# Recognition of a bacterial plasmid stabilization protein by a nanobody

The site on this bacterial plasmid stabilization protein poses a problem of mixed chemistry. It is largely helical, with neighbouring strand and loop residues, and its leucines, valines and aromatic rings lie among lysines and carboxylates. A binder must cover the nonpolar patches while accommodating the charges beside them. The structures and binding outcomes described here are all computed, and none is measured.

Target sequence: MGKYKIEFSKPAVKDYMKLPKDYKVLVDLALLKLSEGLPVDIKPLRGEKDIYRLRVGRYRILFLIIEDTLVITKIGPRGDVYK

Starting nanobody: QVQLQESGGGLVQPGGSLRLSCAASGRIPDTALMSWFRQAPGKEREFVAVAAFSIGKTFYADSVQGRFTVSRDDAKNTVYLQMNSLKPEDTAVYYCAIYELSPFGGAYRYWGQGTQVTVSA

The two are predicted to dock like this:
């Protein structure tokens, strides 16, 4: 596919597994789009180098880009994921 | 294991339409994403469309937005790609695939063998 691989940190695995079924599908869709280089709702995290935020409804996904890999570090509601 | 088989490809003139079918031979998890990709000669495979039927969402590549539509017939366990207003640049082998993300082992897809679509002036 020539875009990005997806990996999860241990905390992010726990976050992902706690998602409601429908949100898990929404997150999968957003991550598929992101991994294919397609338009998604992302922004750099303010004050952080190489940390990004992907918005999926009321949830936010924090991730790093390391070479050809997107490393998912945290998934949570809007108010809980900022640093 | 799910097996996917595409059909409905063929030769069509510019401006024409085709409907591709993707028949599944096994149970598709309700959380799986049903996707379409295409590959033209000498090019990398490119994303065309994806549907998350369980939540009623679809997404299309910019190059096909407004011309292609994904749908499903649950009774036939079949996903469709309706392609309208076809252009020569749509010429490719079209593949359907299942995308399912695993946080322990990454993402994977089951792929069909493809069906040829040729749009010739």
């Amino acid at each position: 596919m020539g875009k990005y691989k997806i990996e999860f940190s241990k905390p992010a695995v726990k976050d992902y597994m706690k998602l409601p079924k429908d949100y898990k599908v929404l997150v999968d869709l957003a991550l598929l789009k992101l991994s294919e280089g397609l338009p998604v709702d992302i922004k750099p995290l303010r004050g952080e180098k190489d940390i990004y935020r992907l918005r999926v409804g009321r949830y936010r996904i924090l991730f790093l880009i390391i070479e050809d890999t997107l490393v998912i570090t945290k998934i949570g509601p809007r108010g809980d994921v900022y640093k | 294991q799910v097996q996917l088989q595409e059909s409905g490809g063929g030769l069509v003139q510019p401006g024409g339409s085709l409907r591709l079918s993707c028949a599944a031979s096994g149970r598709i998890p309700d959380t799986a994403l049903m996707s379409w990709f295409r590959q033209a000669p000498g090019k990398e495979r490119e994303f065309v469309a994806v549907a998350a039927f369980s939540i009623g969402k679809t997404f299309y590549a910019d190059s096909v937005q407004g011309r292609f539509t994904v749908s499903r017939d649950d009774a036939k366990n079949t996903v469709y790609l309706q392609m309208n207003s076809l252009k020569p640049e749509d010429t490719a082998v079209y593949y359907c695939a299942i995308y399912e993300l695993s946080p322990f082992g990454g993402a994977y897809r089951y792929w069909g063998q493809g069906t040829q679509v040729t749009v010739s002036a």

Residues are numbered sequentially along each chain, without an antibody numbering scheme. Every substitution is in the binder. Each design is made from, and compared with, the reference: the best design so far, initially the starting nanobody.

Design 1. With valine in place of Ile55 and leucine in place of Pro103, predicted binding stays put. In CDR2, the shorter valine still meets target Asp22, Val25 and Leu26. In CDR3, Leu103 keeps target Val13 but exchanges Phe8 and Tyr16 for Met17, while binder Leu101 and Phe104 lose target Ile6 and Val13, respectively. Neither substitution is kept.

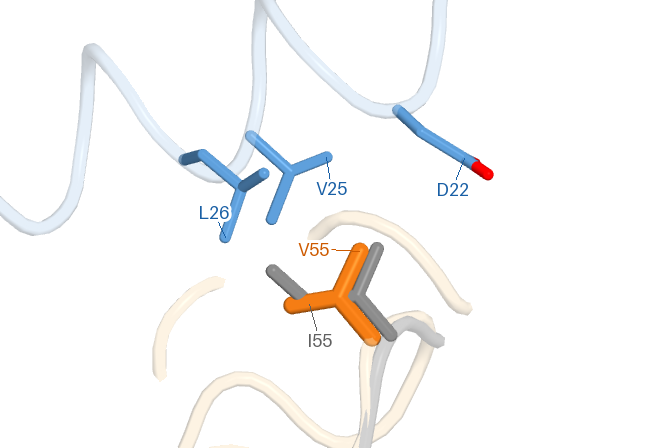
Valine in place of Ile55 beside target Asp22, Val25 and Leu26, with the old side chain gray, the new one orange and the target's residues blue. The close-ups each come from a single predicted structure, whose polar contacts are dashed; some don't hold up in repeat predictions, and the text doesn't count them.

Design 2. The predicted effect on affinity of tryptophan in place of Tyr99 is beneficial. This CDR3 tyrosine rests only against target Leu32, whereas tryptophan also reaches Ile6, Asp28 and Leu31. The larger ring plausibly buries more of the nonpolar surface between strand and helix. This design becomes the reference.

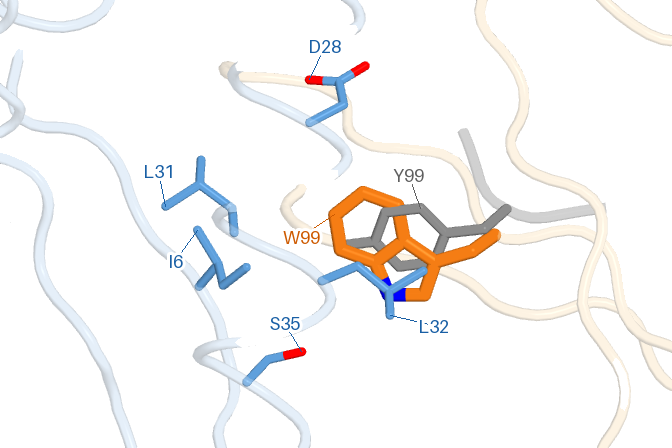
Tryptophan in place of Tyr99, with target Ile6, Asp28, Leu31 and Leu32.

Design 3. The variant with valine in place of Ile55 and histidine in place of Trp99 shows essentially unchanged predicted binding. Valine again preserves the contacts of isoleucine, but histidine retains only target Leu32. Binder Val50 gains Leu32, and a backbone hydrogen bond links binder Arg45 to target Lys3. These additions may offset the smaller ring. The reference stands.

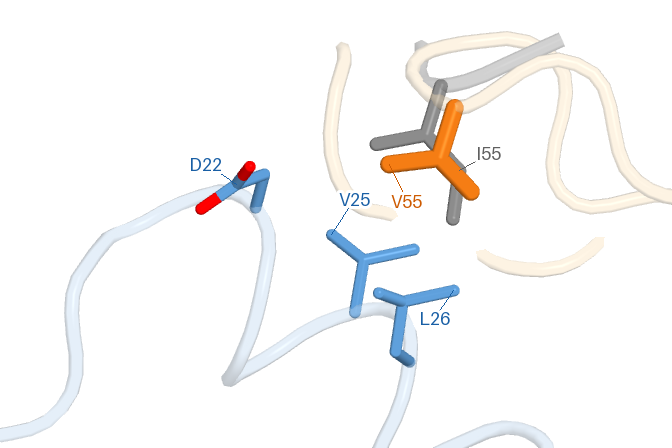
Valine in place of Ile55, with target Asp22, Val25 and Leu26.

Design 4. With histidine in place of Trp99 and isoleucine in place of Pro103, modelled engagement of the target persists at about the same level. Histidine again keeps only target Leu32, and the Arg45 hydrogen bond recurs. Ile103 holds target Phe8 and Tyr16 but releases Val13, and binder Leu101 and Phe104 lose Ile6 and Val13. The contacts do not readily explain why these losses are tolerated. Neither substitution is retained.

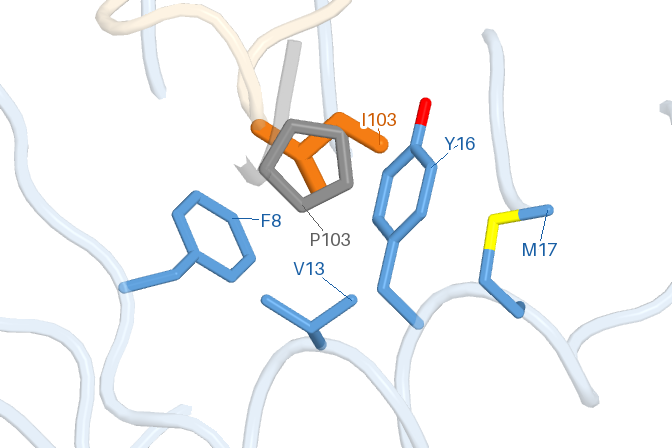
Isoleucine in place of Pro103, with target Phe8, Val13, Tyr16 and Met17.

Design 5. Asparagine in place of Ser54 gives weaker predicted binding than the reference. The CDR2 serine only grazes target Val25, while asparagine lies against it. Pressing a polar amide onto a hydrocarbon side chain may cost hydration without repaying it in hydrogen bonds. Serine stays.

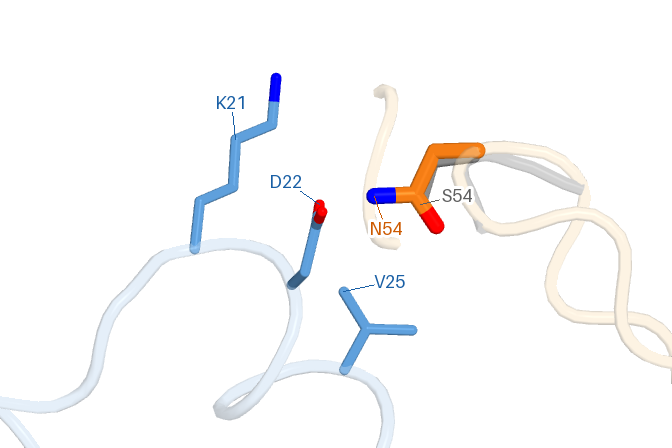
Asparagine in place of Ser54, with target Lys21, Asp22 and Val25.

Design 6. If asparagine takes the place of Phe59 and aspartate that of Gly106, predicted binding goes down. Position 59 in CDR2 keeps target Lys33 but loses Leu38. In CDR3, a glycine that brushes target Ile6 becomes a carboxylate near Glu7. Lost nonpolar contact and charge repulsion could each contribute, despite a new hydrogen bond from binder Arg45 to the backbone of target Met1. Both substitutions are dropped.

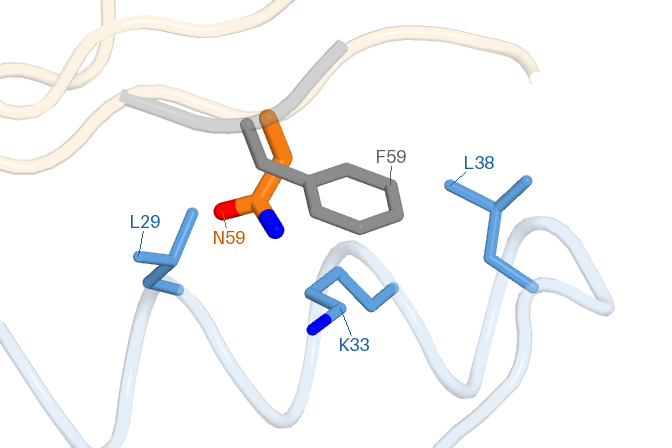
Asparagine in place of Phe59, with target Leu29, Lys33 and Leu38.

Design 7. The expected effect on affinity of isoleucine in place of Trp99, with leucine in place of Pro103, is detrimental. Ile99 retains only target Leu32, and Leu103 has no stable partner. Binder Leu101 shifts from target Ile6, Phe8 and Tyr16 to Leu31. Binder Val50 gains Leu32 and Ser102 gains Tyr16, but these apparently fail to compensate for the rearranged CDR3 contacts. The reference is unchanged.

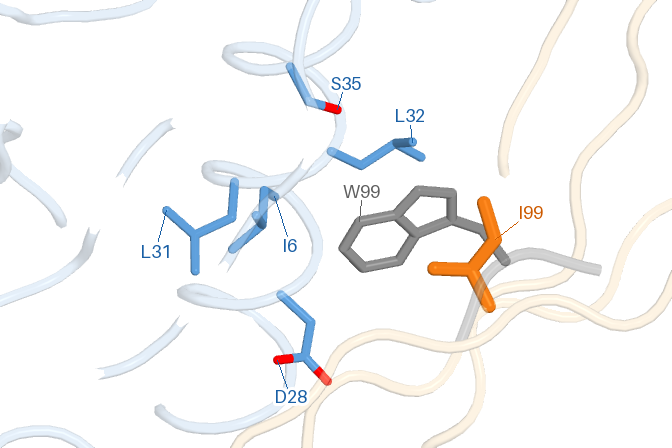
Isoleucine in place of Trp99, with target Ile6, Asp28, Leu31 and Leu32.

Design 8. The variant with serine in place of Met34 and tyrosine in place of Arg109 shows better predicted binding. Position 34 in CDR1 makes no lasting target contact in either form. At position 109 in CDR3, a salt bridge to target Glu36 becomes a hydrogen bond. Tyrosine may satisfy the carboxylate with a less flexible side chain, although an indirect effect of serine is also possible. Both substitutions enter the reference.

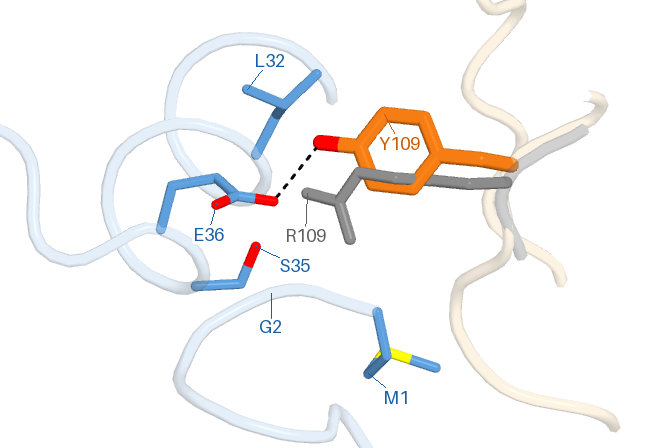
Tyrosine in place of Arg109, with target Met1, Leu32, Ser35 and Glu36.

Design 9. With leucine in place of Ala52, modelled engagement wanes sharply. The CDR2 alanine lightly touches target Val25 and Leu29. Leucine bears on Val25, but binder Ile55 loses target Asp22 and Leu101 loses Asp28. Extra bulk probably displaces the binder from the helix, and new contacts of binder Arg45 and Tyr109 with target Met1 do not rescue it. Alanine stays.

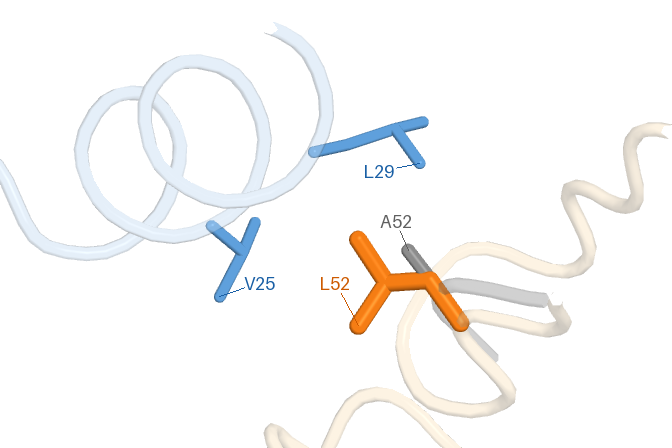
Leucine in place of Ala52, with target Val25 and Leu29.

Design 10. Tryptophan in place of Phe59, with leucine in place of Pro103, is predicted to bind more weakly than the reference. Tryptophan covers the same target Lys33, Leu38 and Pro39 as phenylalanine. Leu103 keeps proline's partners and adds Met17, and binder Tyr109 gains Leu32. However, binder Leu101 loses target Ile6 and Asp28, and Phe104 loses Val13, suggesting a poorer seating of CDR3. The pair is discarded.

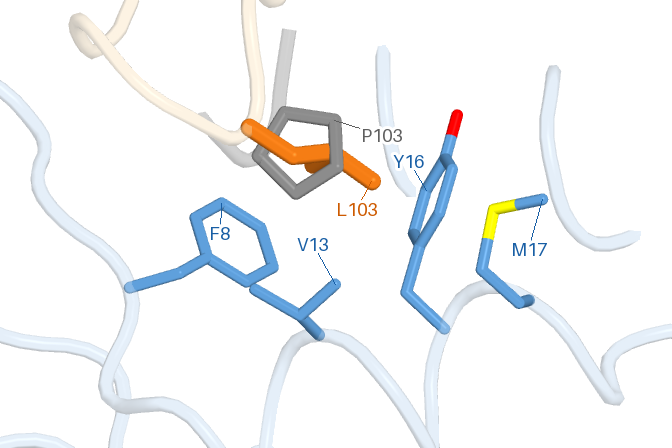
Leucine in place of Pro103, with target Phe8, Val13, Tyr16 and Met17.

Design 11. With threonine in place of Lys57 and leucine in place of Ala107, predicted binding falls. The CDR2 lysine spans target Leu26 and Leu29, presumably with its methylene chain, whereas threonine reaches only Leu29. In CDR3, leucine gives up alanine's glancing contact with target Ile6 and finds no replacement. Either change could be responsible, and neither is kept.

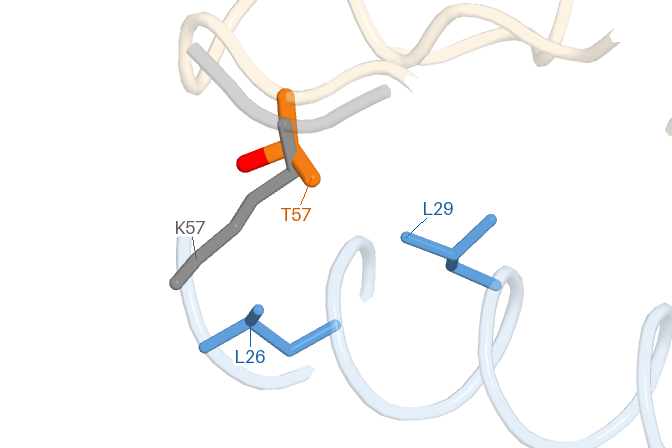
Threonine in place of Lys57, with target Leu26 and Leu29.

Design 12. The computed effect on affinity of leucine in place of Trp99 and threonine in place of Pro103 is unfavorable. Leu99 meets only target Leu32, and Thr103 merely skims Val13. Binder Phe104 loses Val13, and Tyr109 loses its hydrogen bond to Glu36. These losses seem to outweigh a contact of binder Phe47 with Leu32 and a main-chain hydrogen bond between binder Gly105 and target Phe8. The reference holds.

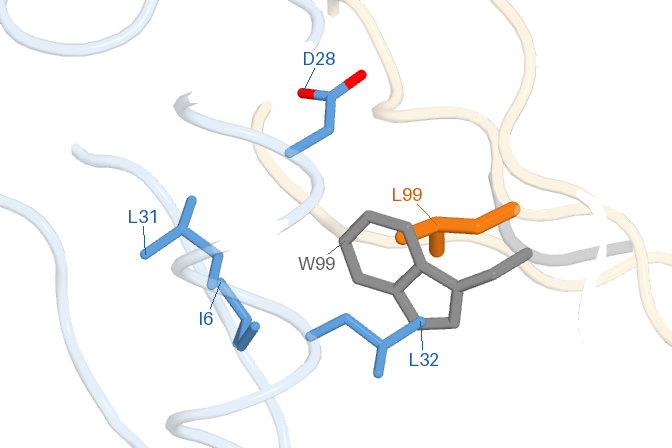
Leucine in place of Trp99, with target Ile6, Asp28, Leu31 and Leu32.

Design 13. The variant with tyrosine in place of Phe59 shows about the same predicted binding. The ring keeps target Lys33 and Leu38 but loses Pro39, while binder Tyr109 gains target Met1. The added hydroxyl appears to be tolerated without being useful. Phenylalanine remains.

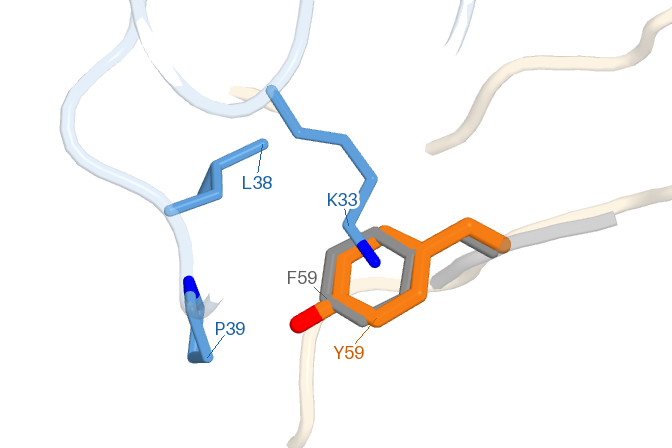
Tyrosine in place of Phe59, with target Lys33, Leu38 and Pro39.

Design 14. With alanine in place of Gly106 and lysine in place of Tyr109, modelled engagement persists largely unchanged. Neither new residue holds a target contact, and binder Leu101 loses target Ile6. Binder Tyr108, however, takes over the hydrogen bond to target Glu36 and also meets Leu32, so one tyrosine may stand in for another. The substitutions are not adopted.

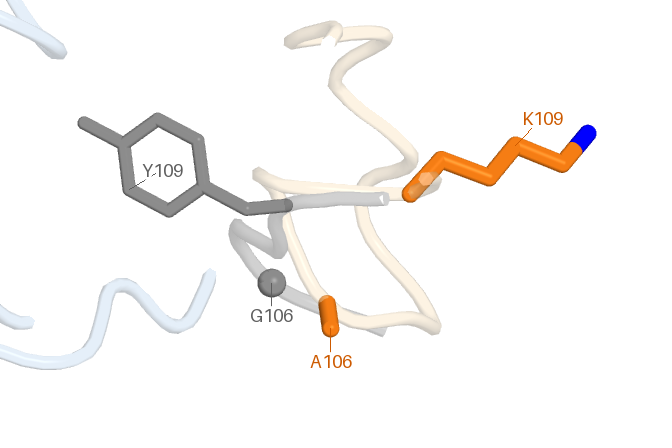
Lysine in place of Tyr109 and alanine in place of Gly106, with the old binder laid onto the new pose and no target residue close enough to draw.

Design 15. Leucine in place of Val50, with valine in place of Leu101, gives far weaker predicted binding than the reference. In CDR2, Leu50 keeps target Leu29 and adds Leu32, which binder Tyr109 also gains. The shorter Val101 keeps target Phe8, Tyr16 and Asp28 but misses Ile6, and binder Pro103 loses Phe8. Crowding at one position and underfilling at the other are plausible, though the contacts alone do not explain so large a drop. Both are set aside.

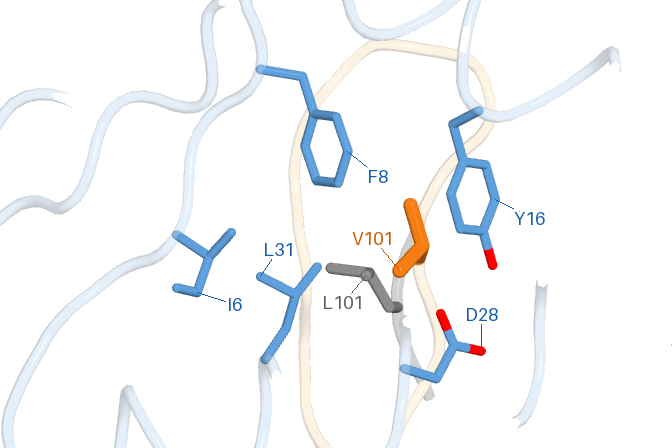
Valine in place of Leu101, with target Ile6, Phe8, Tyr16 and Asp28.

Design 16. If methionine takes the place of Leu33 and tyrosine that of Pro103, predicted binding declines. In CDR1, methionine preserves contact with target Asp28, Leu29 and Leu32. Tyr103 leaves target Phe8 and Tyr16 and only grazes Val13, while binder Leu101 loses Ile6 and Asp28 and Phe104 loses Val13. Binder Gly105 gains a main-chain hydrogen bond to Phe8 and Tyr109 reaches Leu32. The losses point toward CDR3 without excluding a role for methionine. Neither substitution is carried forward.

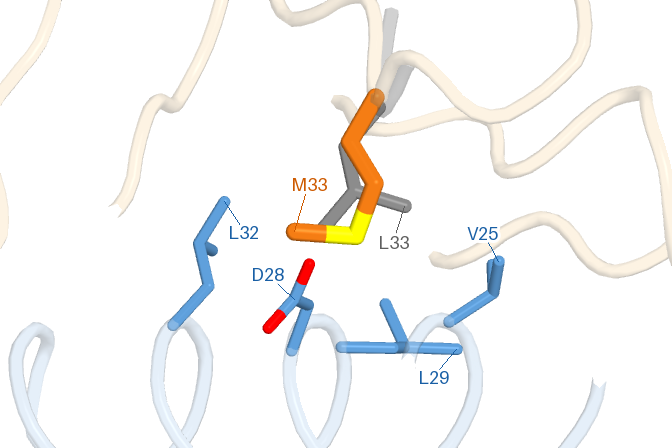
Methionine in place of Leu33, with target Val25, Asp28, Leu29 and Leu32.

Design 17. The predicted effect on affinity of lysine in place of Ala52 is strongly detrimental. Like leucine, lysine presses on target Val25, while binder Ile55 loses Asp22 and Leu101 loses Asp28. The same response to a charged and a nonpolar side chain suggests that size is the difficulty. Alanine is retained.

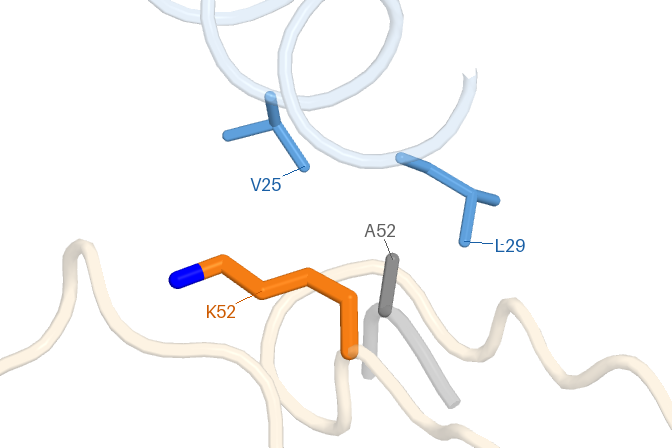
Lysine in place of Ala52, with target Val25 and Leu29.

The best design overall is design 8, carrying Ser34, Trp99 and Tyr109. It is predicted to bind far better than the starting nanobody, with a confidently modelled interface.

Final nanobody: QVQLQESGGGLVQPGGSLRLSCAASGRIPDTALSSWFRQAPGKEREFVAVAAFSIGKTFYADSVQGRFTVSRDDAKNTVYLQMNSLKPEDTAVYYCAIWELSPFGGAYYYWGQGTQVTVSA

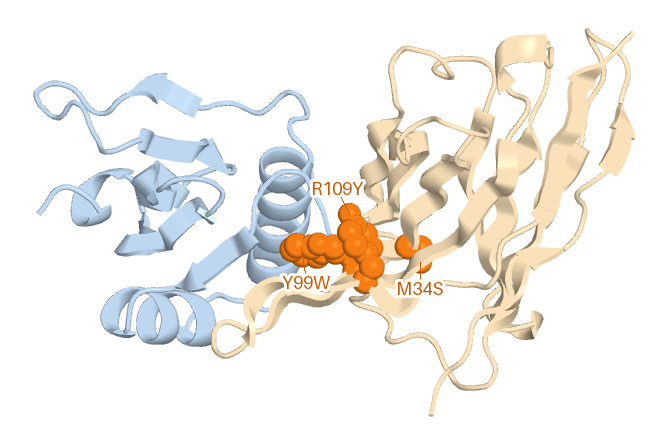
The final complex, with the target pale blue, the binder pale orange and the side chains that differ from the start as orange spheres.

The predictions favor a closely fitted, mainly nonpolar surface. Binder Thr31, Leu33, Val50, Ile55 and Lys57 line the target helix from Lys21 to Leu32. Position 99 favors tryptophan over tyrosine against target Ile6, Leu31 and Leu32; histidine is tolerated in the combinations tried, whereas designs with aliphatic residues there fare worse. Binder Leu101, Pro103 and Phe104 together cover target Ile6, Phe8, Val13 and Tyr16, and no design replacing the leucine or proline improves on its reference. Position 59 suits phenylalanine or tyrosine beside target Lys33 and Leu38, and target Glu36 is well served by a tyrosine hydrogen bond, without need of a salt bridge.

Above all, the predictions favor keeping position 52 small. They also disfavor asparagine at 54 and, on the less direct evidence of paired substitutions, leucine at 50 combined with valine at 101, a shortened side chain at 57, and a negative charge near target Glu7.